# Building a minibinder against a UspA domain protein from Nitrososphaera

An arginine closes the target's chain, a positive charge sitting beside a strand made mostly of oily residues. Any binder that settles here has to deal with both: a greasy surface and a charged end. The target is a putative UspA domain protein from Nitrososphaera, and the binder is a 92-residue minibinder.

Nobody has measured how well any of these designs bind; the structures and the verdicts alike are computed predictions.

Target sequence: MPSAILPKRILVPLDGSDPSFQAAKYAIKLAKMAKAEIIFMHAVVNPPYVEYKAAGLVIVRYIEEAKRHSEMWYKNLGELAAKEGVKASSETILDIASAADSIIKYAESKNVDLIVMGTHGRTGIKRFLIGSVANGVVTHAKCSVLVVR

Starting binder sequence: SSKLIRELLMVAFILLVILVDNDDDDDDDDDDEDVFVTVNGKIYSVKDLEDILLELQQLVKANGDDSDEVKAVVEVFKEIYRKHKRKKRRKQ

Predicted structure:
């Protein structure tokens, strides 16, 4: 089997939502079958700028809180991946731009060949609705993207 | 081209995993539309899988440089799909 046919490196962006955790569970299943590794990541974007532009300490607290929450996610998902024999790593990224841009750039820098991500729906239009981050990634990513609702 | 074949093979793999995973649900078709994969701006779901496999077979035949391994993978994917279709018919 040519190695470029099956994914070797799968990126799973997380944001703490149930859709993102469901996407991660799908990715673990795919990674097990493809013998791929997974990277879990979280982009910390757009700290609250208006009240805190002169107070770097508040921004540091914001980043530290986000890192603490994401480490809890990584621990739980890393245990699930390990139970399935899937190699997993994790990284929290600070980016001022957008979550979609951070995901796309990270995927390129790590030679990711599949992004697996969740989306959320608006009330009443669930089949065709994707969130703005997922839409940005789908539109601009150079690798394949699997979107899970 | 060889890049397109590889991308469609990855798409087919992902969609087959989803299809087989949902095999015993009463509402298979509804679950199919909740999940999609994209490559080069095109959107694919499980309902596209038969057409993807047909296109792959045609592309592999038209591309004279393809390896025996790629041909074998396409045939394995087609057999997995056919087995699923036979199983679904027997339940009905």
């Amino acid at each position: 089997m040519p190695s470029a046919i099956l994914p070797k490196r799968i990126l799973v962006p997380l944001d703490g939502s149930d859709p993102s955790f469901q996407a991660a569970k799908y990715a673990i299943k795919l990674a097990k079958m493809a013998k791929a590794e997974i990277i879990f990541m979280h982009a910390v974007v757009n700290p609250p700028y208006v009240e805190y532009k002169a107070a770097g300490l508040v921004i540091v607290r914001y980043i530290e809180e986000a890192k603490r929450h994401s480490e809890m996610w990584y621990k739980n998902l890393g245990e699930l991946a390990a139970k399935e024999g899937v190699k997993a790593s994790s990284e929290t990224i600070l980016d001022i731009a957008s979550a979609a841009d951070s995901i796309i750039k990270y995927a390129e820098s790590k030679n990711v060949d599949l992004i697996v991500m969740g989306t959320h729906g608006r009330t009443g239009i669930k089949r065709f609705l994707i969130g703005s981050v997922a839409n940005g990634v789908v539109t601009h990513a150079k690798c394949s993207v699997l979107v899970v609702r | 081209s060889s890049k397109l074949i590889r991308e469609l093979l990855m798409v087919a793999f992902i969609l087959l995993v989803i299809l087989v995973d949902n095999d015993d649900d009463d509402d298979d078709d509804d679950d199919d539309e909740d999940v999609f994969v994209t490559v080069n701006g095109k959107i694919y779901s499980v309902k596209d899988l038969e057409d993807i496999l047909l296109e792959l077979q045609q592309l592999v035949k038209a591309n004279g440089d393809d390896s025996d391994e790629v041909k074998a993978v396409v045939e394995v994917f087609k057999e997995i799909y056919r087995k699923h279709k036979r199983k679904k018919r027997r339940k009905q």

In the starting model, the binder's helix 1 lies across target residues Ile5, Leu6, Pro7, Leu30, Met33, Ala34, Leu114 and Leu146. Its first strand pairs with the target strand around Val145 and Val147, and an acidic loop lies near Arg127 and Arg149. Helix 3 touches Met1 and Pro2. Each candidate below is compared with the template, the best design so far.

## 1. Phe13Tyr

Q: Residue 13 of the binder lies in helix 1. Where is the Phe13Tyr candidate predicted to land relative to the template?

A: Below it, so the template stays as it is. In the template, Phe13 packs against the target's Leu6, Pro7, Met33 and Ala34. The model gives no trustworthy placement for Tyr13, so its new contacts cannot be read. A likely reason is that tyrosine brings a polar hydroxyl to a thoroughly oily site.

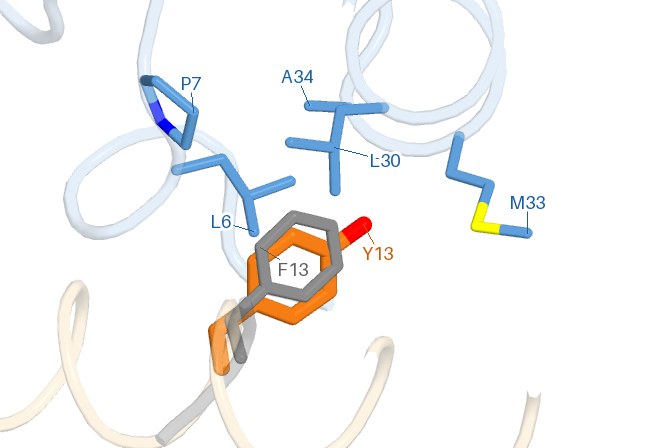
Close-up of Phe13Tyr, with the old side chain in gray, the new one in orange and target residues Leu6, Pro7, Leu30, Met33 and Ala34 in blue. In every panel, a dashed line is a polar contact in that particular model; the description keeps to bonds found in a majority of the models.

## 2. Asp30Gln

Q: Residue 30 sits in the binder's acidic loop. Is Asp30Gln likely to make the binder stickier toward the target?

A: No, predicted stickiness is about unchanged, and the template is kept. Asp30 has no lasting contact with the target, and neither does Gln30. The swap removes a negative charge, but apparently from a place where little depends on it.

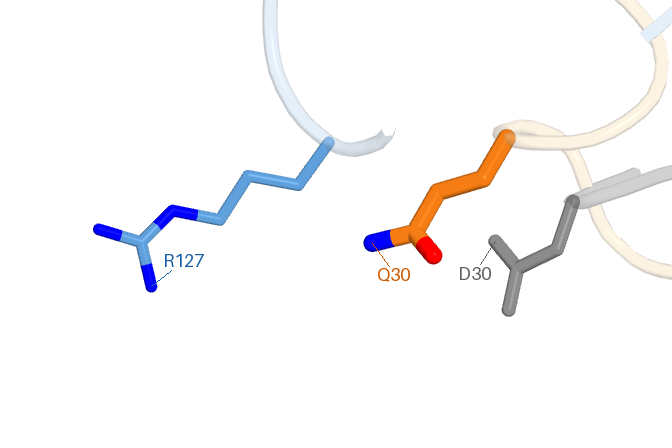
Close-up of Asp30Gln, with target residue Arg127 drawn.

## 3. Val37Phe

Q: Residue 37 is in the binder's first strand. Good or bad for predicted binding: Val37Phe?

A: Bad, and the swap is dropped. Val37 makes only light contact with the target's Val145 and Leu146. Phe37 cannot be placed reliably, so the model shows no replacement contacts. The much larger ring may simply be too bulky for this spot.

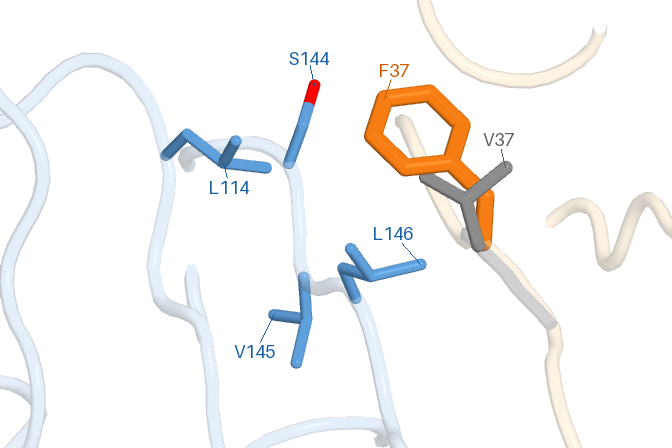
Close-up of Val37Phe, with target residues Leu114, Ser144, Val145 and Leu146 drawn.

## 4. Arg6Gln/Phe36Asp

Q: One swap is in helix 1 and the other in the first strand. Where is the Arg6Gln/Phe36Asp candidate expected to land relative to the template?

A: Below it, so neither swap is carried forward. Arg6 only grazes the target's Ala4 and Ile5. Phe36 does more: it packs on Ile130 and Val147, and its backbone hydrogen-bonds with the backbone of Val147. Neither new side chain has a dependable position. A charged aspartate is a poor match for oily neighbors, which may explain the drop, but this pair alone cannot divide the blame.

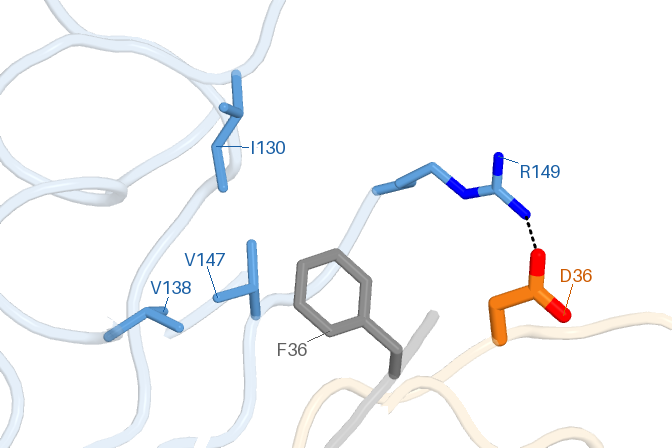
Close-up of Phe36Asp, with target residues Ile130, Val138, Val147 and Arg149 drawn.

## 5. Phe36Gln

Q: Here residue 36 changes alone. Is Phe36Gln likely to make the binder stickier toward the target?

A: No, it is predicted to be less sticky, and the template keeps Phe36. That residue's packing on Ile130 and Val147 is at stake again, and the model offers no firm position for Gln36. Glutamine is uncharged but still polar, so the likely problem is the loss of an oily aromatic ring.

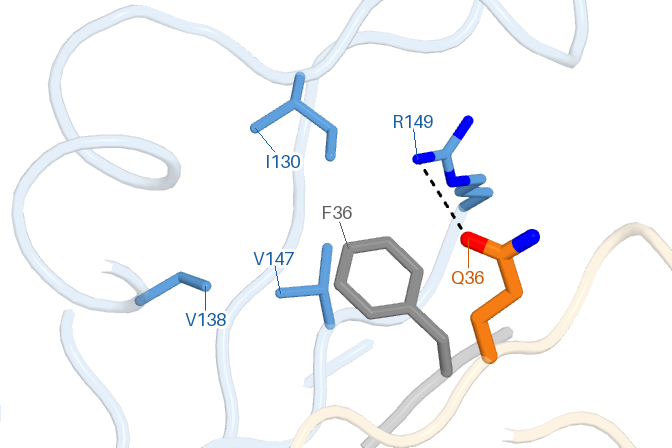
Close-up of Phe36Gln, with target residues Ile130, Val138, Val147 and Arg149 drawn.

## 6. Asp34Ser

Q: Residue 34 lies in the loop just before the first strand. Good or bad for predicted binding: Asp34Ser?

A: Good, and Ser34 becomes part of the template. Asp34 packs on the target's Arg149 and shares a backbone-to-backbone hydrogen bond with it. Ser34 packs on Phe128 instead, while the binder's Asp32 now forms a salt bridge with Arg149. That pairing of opposite charges may contribute to the gain.

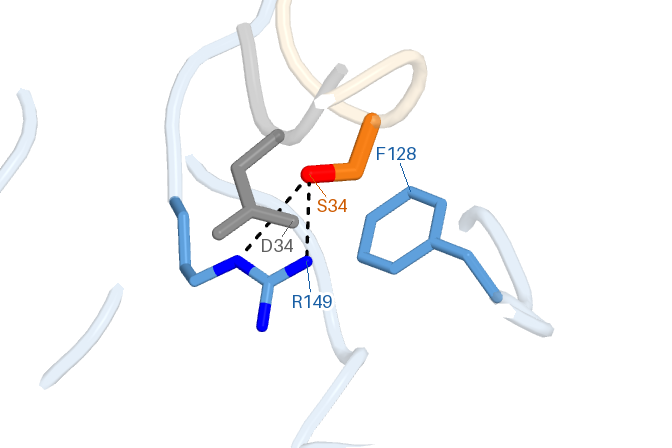
Close-up of Asp34Ser, with target residues Phe128 and Arg149 drawn.

## 7. Asp32Glu

Q: Residue 32 is in the same loop, and this swap keeps its negative charge. Where is the Asp32Glu candidate predicted to land relative to the template?

A: Below it, so Asp32 stays. Its salt bridge with the target's Arg149 disappears, and Glu32 finds no lasting partner. The binder's Val35 also loses its packing on Val148. Glutamate is longer than aspartate, so the right charge at the wrong length may not be enough here.

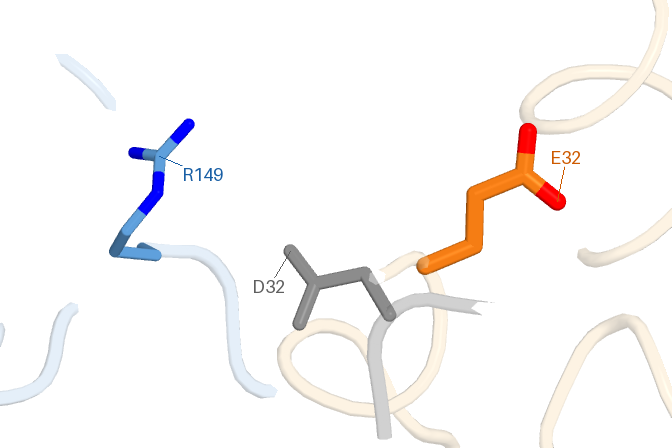
Close-up of Asp32Glu, with target residue Arg149 drawn.

## 8. Phe36Arg

Q: Residue 36, in the first strand, is tested with a long, positively charged side chain. Is Phe36Arg likely to make the binder stickier toward the target?

A: No, it is predicted to be far less sticky, and the template is unchanged. In the current template, Phe36 packs on Ile130, Val138 and Val147 and keeps its backbone hydrogen bond with Val147. Arg36 has no position the model can vouch for. Putting a charge among these oily residues is the probable fault.

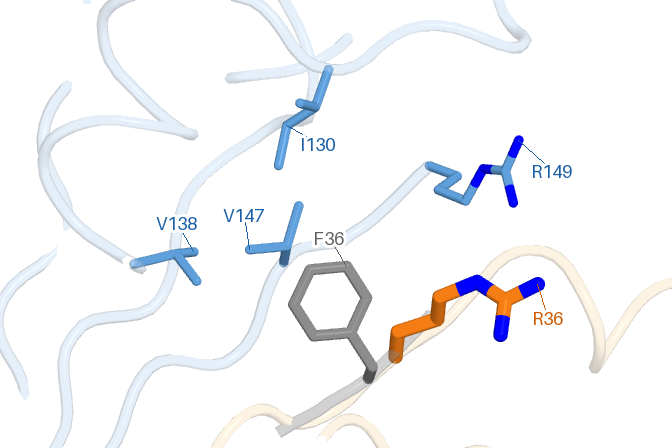
Close-up of Phe36Arg, with target residues Ile130, Val138, Val147 and Arg149 drawn.

## 9. Asp32Ala

Q: This swap takes the charge off loop residue 32 altogether. Good or bad for predicted binding: Asp32Ala?

A: Bad, by a wide margin, so Asp32 remains. Alanine cannot form a salt bridge, and the link to the target's Arg149 is gone with nothing steady in its place. The binder's Ser34 also lets go of Phe128. Losing the charge pair is the likeliest cause.

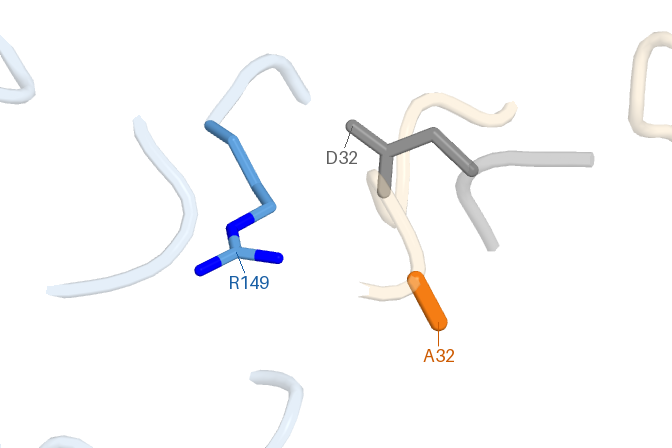
Close-up of Asp32Ala, with the old binder laid onto the new pose and target residue Arg149 drawn.

## 10. Asp21Val/Asp32Ala

Q: Alanine at loop residue 32 is now joined by a swap in helix 1. Where is the Asp21Val/Asp32Ala candidate expected to land relative to the template?

A: Below it, and both aspartates stay. Asp21 packs on the target's Lys29 and forms a salt bridge with it; Val21 keeps only the packing. Asp32 again gives up its bridge to Arg149, and Ser34 its packing on Phe128. There are gains elsewhere: Asn22 hydrogen-bonds to Tyr26, and Val73 packs on Met1. Since Asp32Ala does badly alone, it probably accounts for much of the loss. The effect of Asp21Val is not isolated.

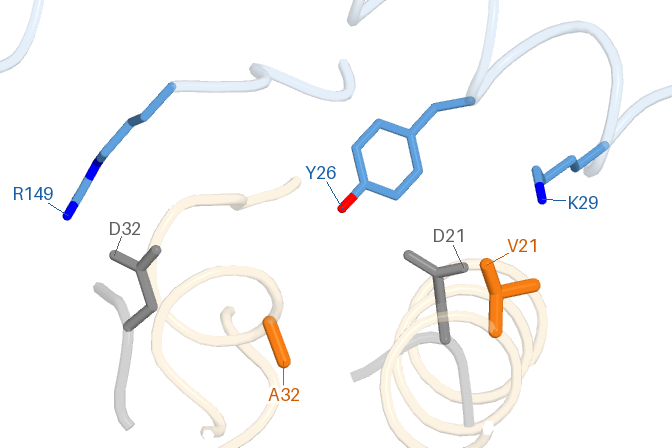
Close-up of Asp21Val/Asp32Ala, with target residues Tyr26, Lys29 and Arg149 drawn.

## 11. Met10His/Val37Tyr

Q: One swap is in helix 1 and the other in the first strand. Is Met10His/Val37Tyr likely to make the binder stickier toward the target?

A: No, it is predicted to be less sticky, and neither swap is kept. Met10 packs on the target's Pro7 and Leu114; His10 instead packs on Ile5 and hydrogen-bonds to its backbone. Tyr37 trades Leu146 for Val138 and Val147 and gains a backbone pairing with Val145. The whole pose shifts, costing Asp32 its salt bridge with Arg149, although Ser34 and Val35 pick up new hydrogen bonds. Fresh contacts evidently do not guarantee a better prediction, and the two swaps cannot be judged separately.

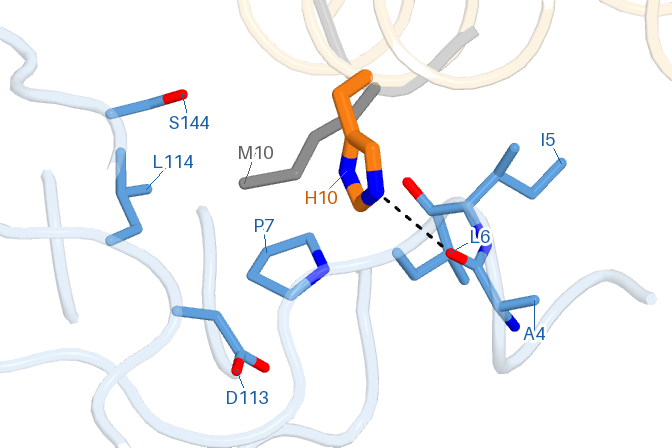
Close-up of Met10His, with target residues Ala4, Ile5, Leu6, Pro7, Asp113, Leu114 and Ser144 drawn.

## 12. Ser34Met

Q: Loop residue 34 goes from small and polar to long and oily. Good or bad for predicted binding: Ser34Met?

A: Neither good nor bad, so the template keeps Ser34. Met34 reaches more of the target, packing on Arg127, Phe128 and Leu129, and the binder's Arg6 gains packing on Ile5. Against that, Asp32 loses its salt bridge with Arg149. The added oily contact may offset the lost charge pair.

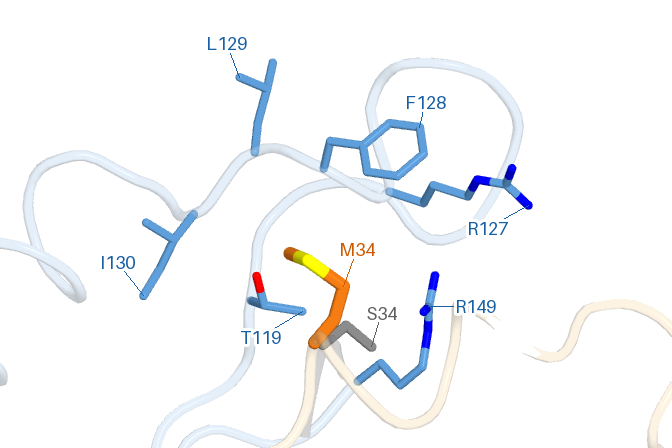
Close-up of Ser34Met, with target residues Thr119, Arg127, Phe128, Leu129, Ile130 and Arg149 drawn.

## 13. Met10Phe

Q: Residue 10, in helix 1, is tested with an aromatic ring. Where is the Met10Phe candidate predicted to land relative to the template?

A: Far above it, and Phe10 joins the template. Met10 packs on the target's Pro7 and Leu114; Phe10 packs on Leu6, Pro7 and Ser144. Arg6 now packs on Ile5 and Phe13 on Met1, while Ser34 gives up Phe128. A broad, oily ring probably suits this surface better than methionine's flexible chain.

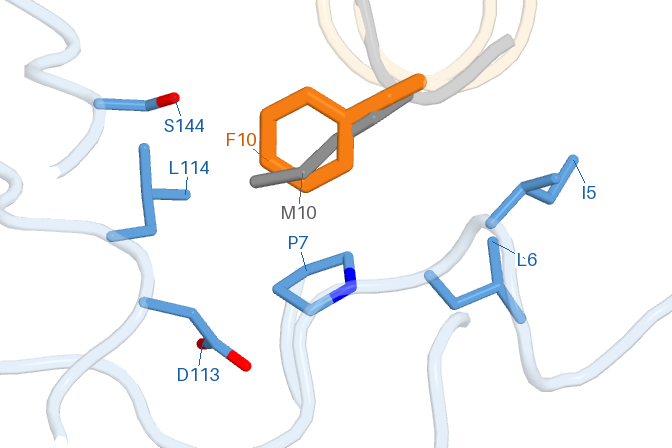
Close-up of Met10Phe, with target residues Ile5, Leu6, Pro7, Asp113, Leu114 and Ser144 drawn.

## 14. Ile14Val/Val35Ile

Q: One oily residue shrinks in helix 1 while another grows in the loop. Is Ile14Val/Val35Ile likely to make the binder stickier toward the target?

A: Yes, it is predicted to be stickier, and both swaps enter the template. The contacts do not explain why. Val14 keeps Leu146 but loses Leu114, and Ile35 touches Val147, Val148 and Arg149 only lightly. Phe10 and Phe13 each drop a contact, to Leu6 and Pro7 respectively. The one gain is Ile18 packing on Val148. The credit belongs to the pair, not to either swap.

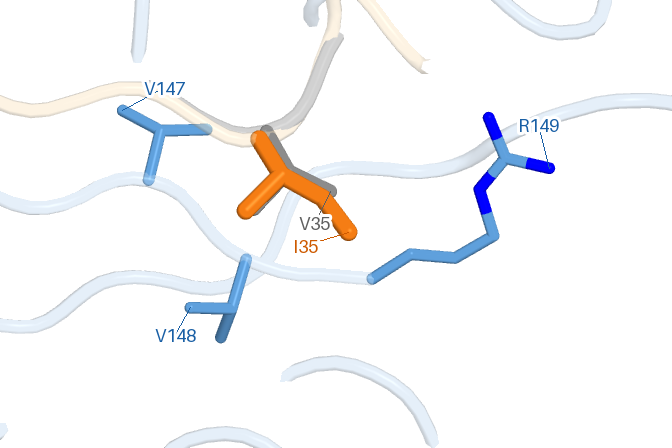
Close-up of Val35Ile, with target residues Val147, Val148 and Arg149 drawn.

## 15. Lys83Glu

Q: Residue 83 is in helix 3, and this swap reverses its charge. Good or bad for predicted binding: Lys83Glu?

A: Neither good nor bad, and the template keeps Lys83. Neither side chain has a lasting contact with the target, which fits the flat result. Phe13 regains packing on Pro7, without a visible benefit in the prediction.

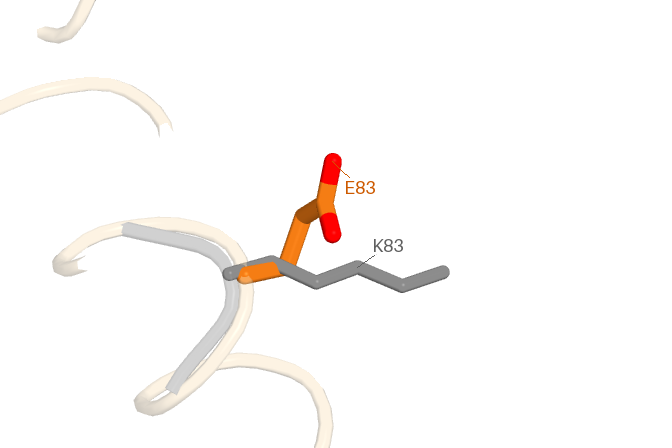
Close-up of Lys83Glu, with no target residue close enough to be drawn.

## 16. Phe13Leu

Q: Residue 13, in helix 1, stays oily but loses its ring. Where is the Phe13Leu candidate expected to land relative to the template?

A: Far below it, so Phe13 stays. Phe13 packs on the target's Met1, Leu6, Leu30, Met33 and Ala34. Leu13 makes only slight contact with Met1, Leu6 and Met33. The smaller side chain probably fills the site poorly.

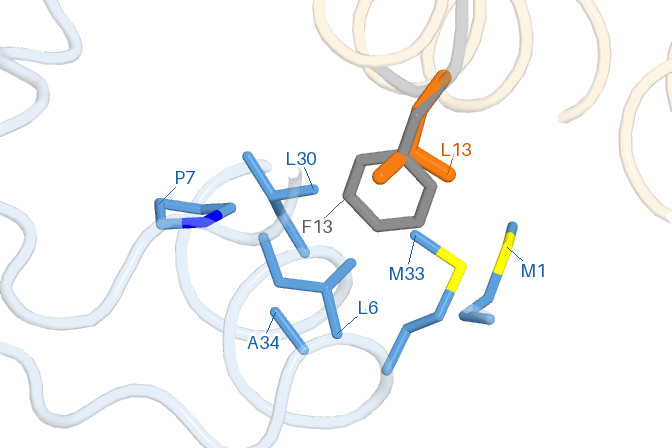
Close-up of Phe13Leu, with target residues Met1, Leu6, Pro7, Leu30, Met33 and Ala34 drawn.

## The best design

The overall best is the template with Met10Phe, Ile14Val, Asp34Ser and Val35Ile, predicted to be far better than the start.

Final binder sequence: SSKLIRELLFVAFVLLVILVDNDDDDDDDDDDESIFVTVNGKIYSVKDLEDILLELQQLVKANGDDSDEVKAVVEVFKEIYRKHKRKKRRKQ

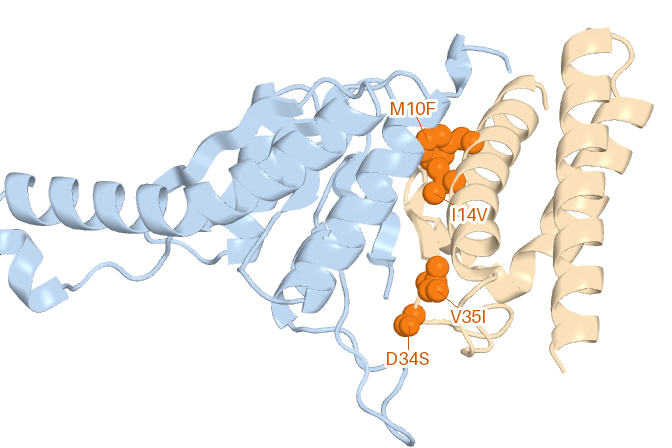
The whole final complex, with the target in pale blue, the binder in pale orange and the side chains that differ from the start as orange spheres.

## What this target wants from a binder

The predictions favor an oily helix 1 with aromatic rings at two positions. Residue 13 wants phenylalanine: both a polar hydroxyl and a smaller leucine cost it. Residue 10 also favors phenylalanine, beside Pro7, Leu114 and Ser144; histidine did poorly there, though only alongside a second swap.

On the first strand, residue 36 should stay phenylalanine, facing Ile130, Val138 and Val147. Glutamine and arginine both fail there alone, and aspartate fails in a pair. Residue 37 seems best left as valine, since phenylalanine hurts and tyrosine did not help in its pair.

In the loop, aspartate at residue 32 suits Arg149, and neither glutamate nor alanine replaces it. That salt bridge is not the whole story, because Ser34Met loses it without a predicted penalty. At residue 34, serine is favored over aspartate, and methionine does about as well as serine. Valine at 14 with isoleucine at 35 is favored only as a pair.

The main things to avoid are polar or charged side chains among the oily contacts, and the loss of the acid facing Arg149. Positions without lasting contacts, such as 30 and 83, appear tolerant of the swaps tried.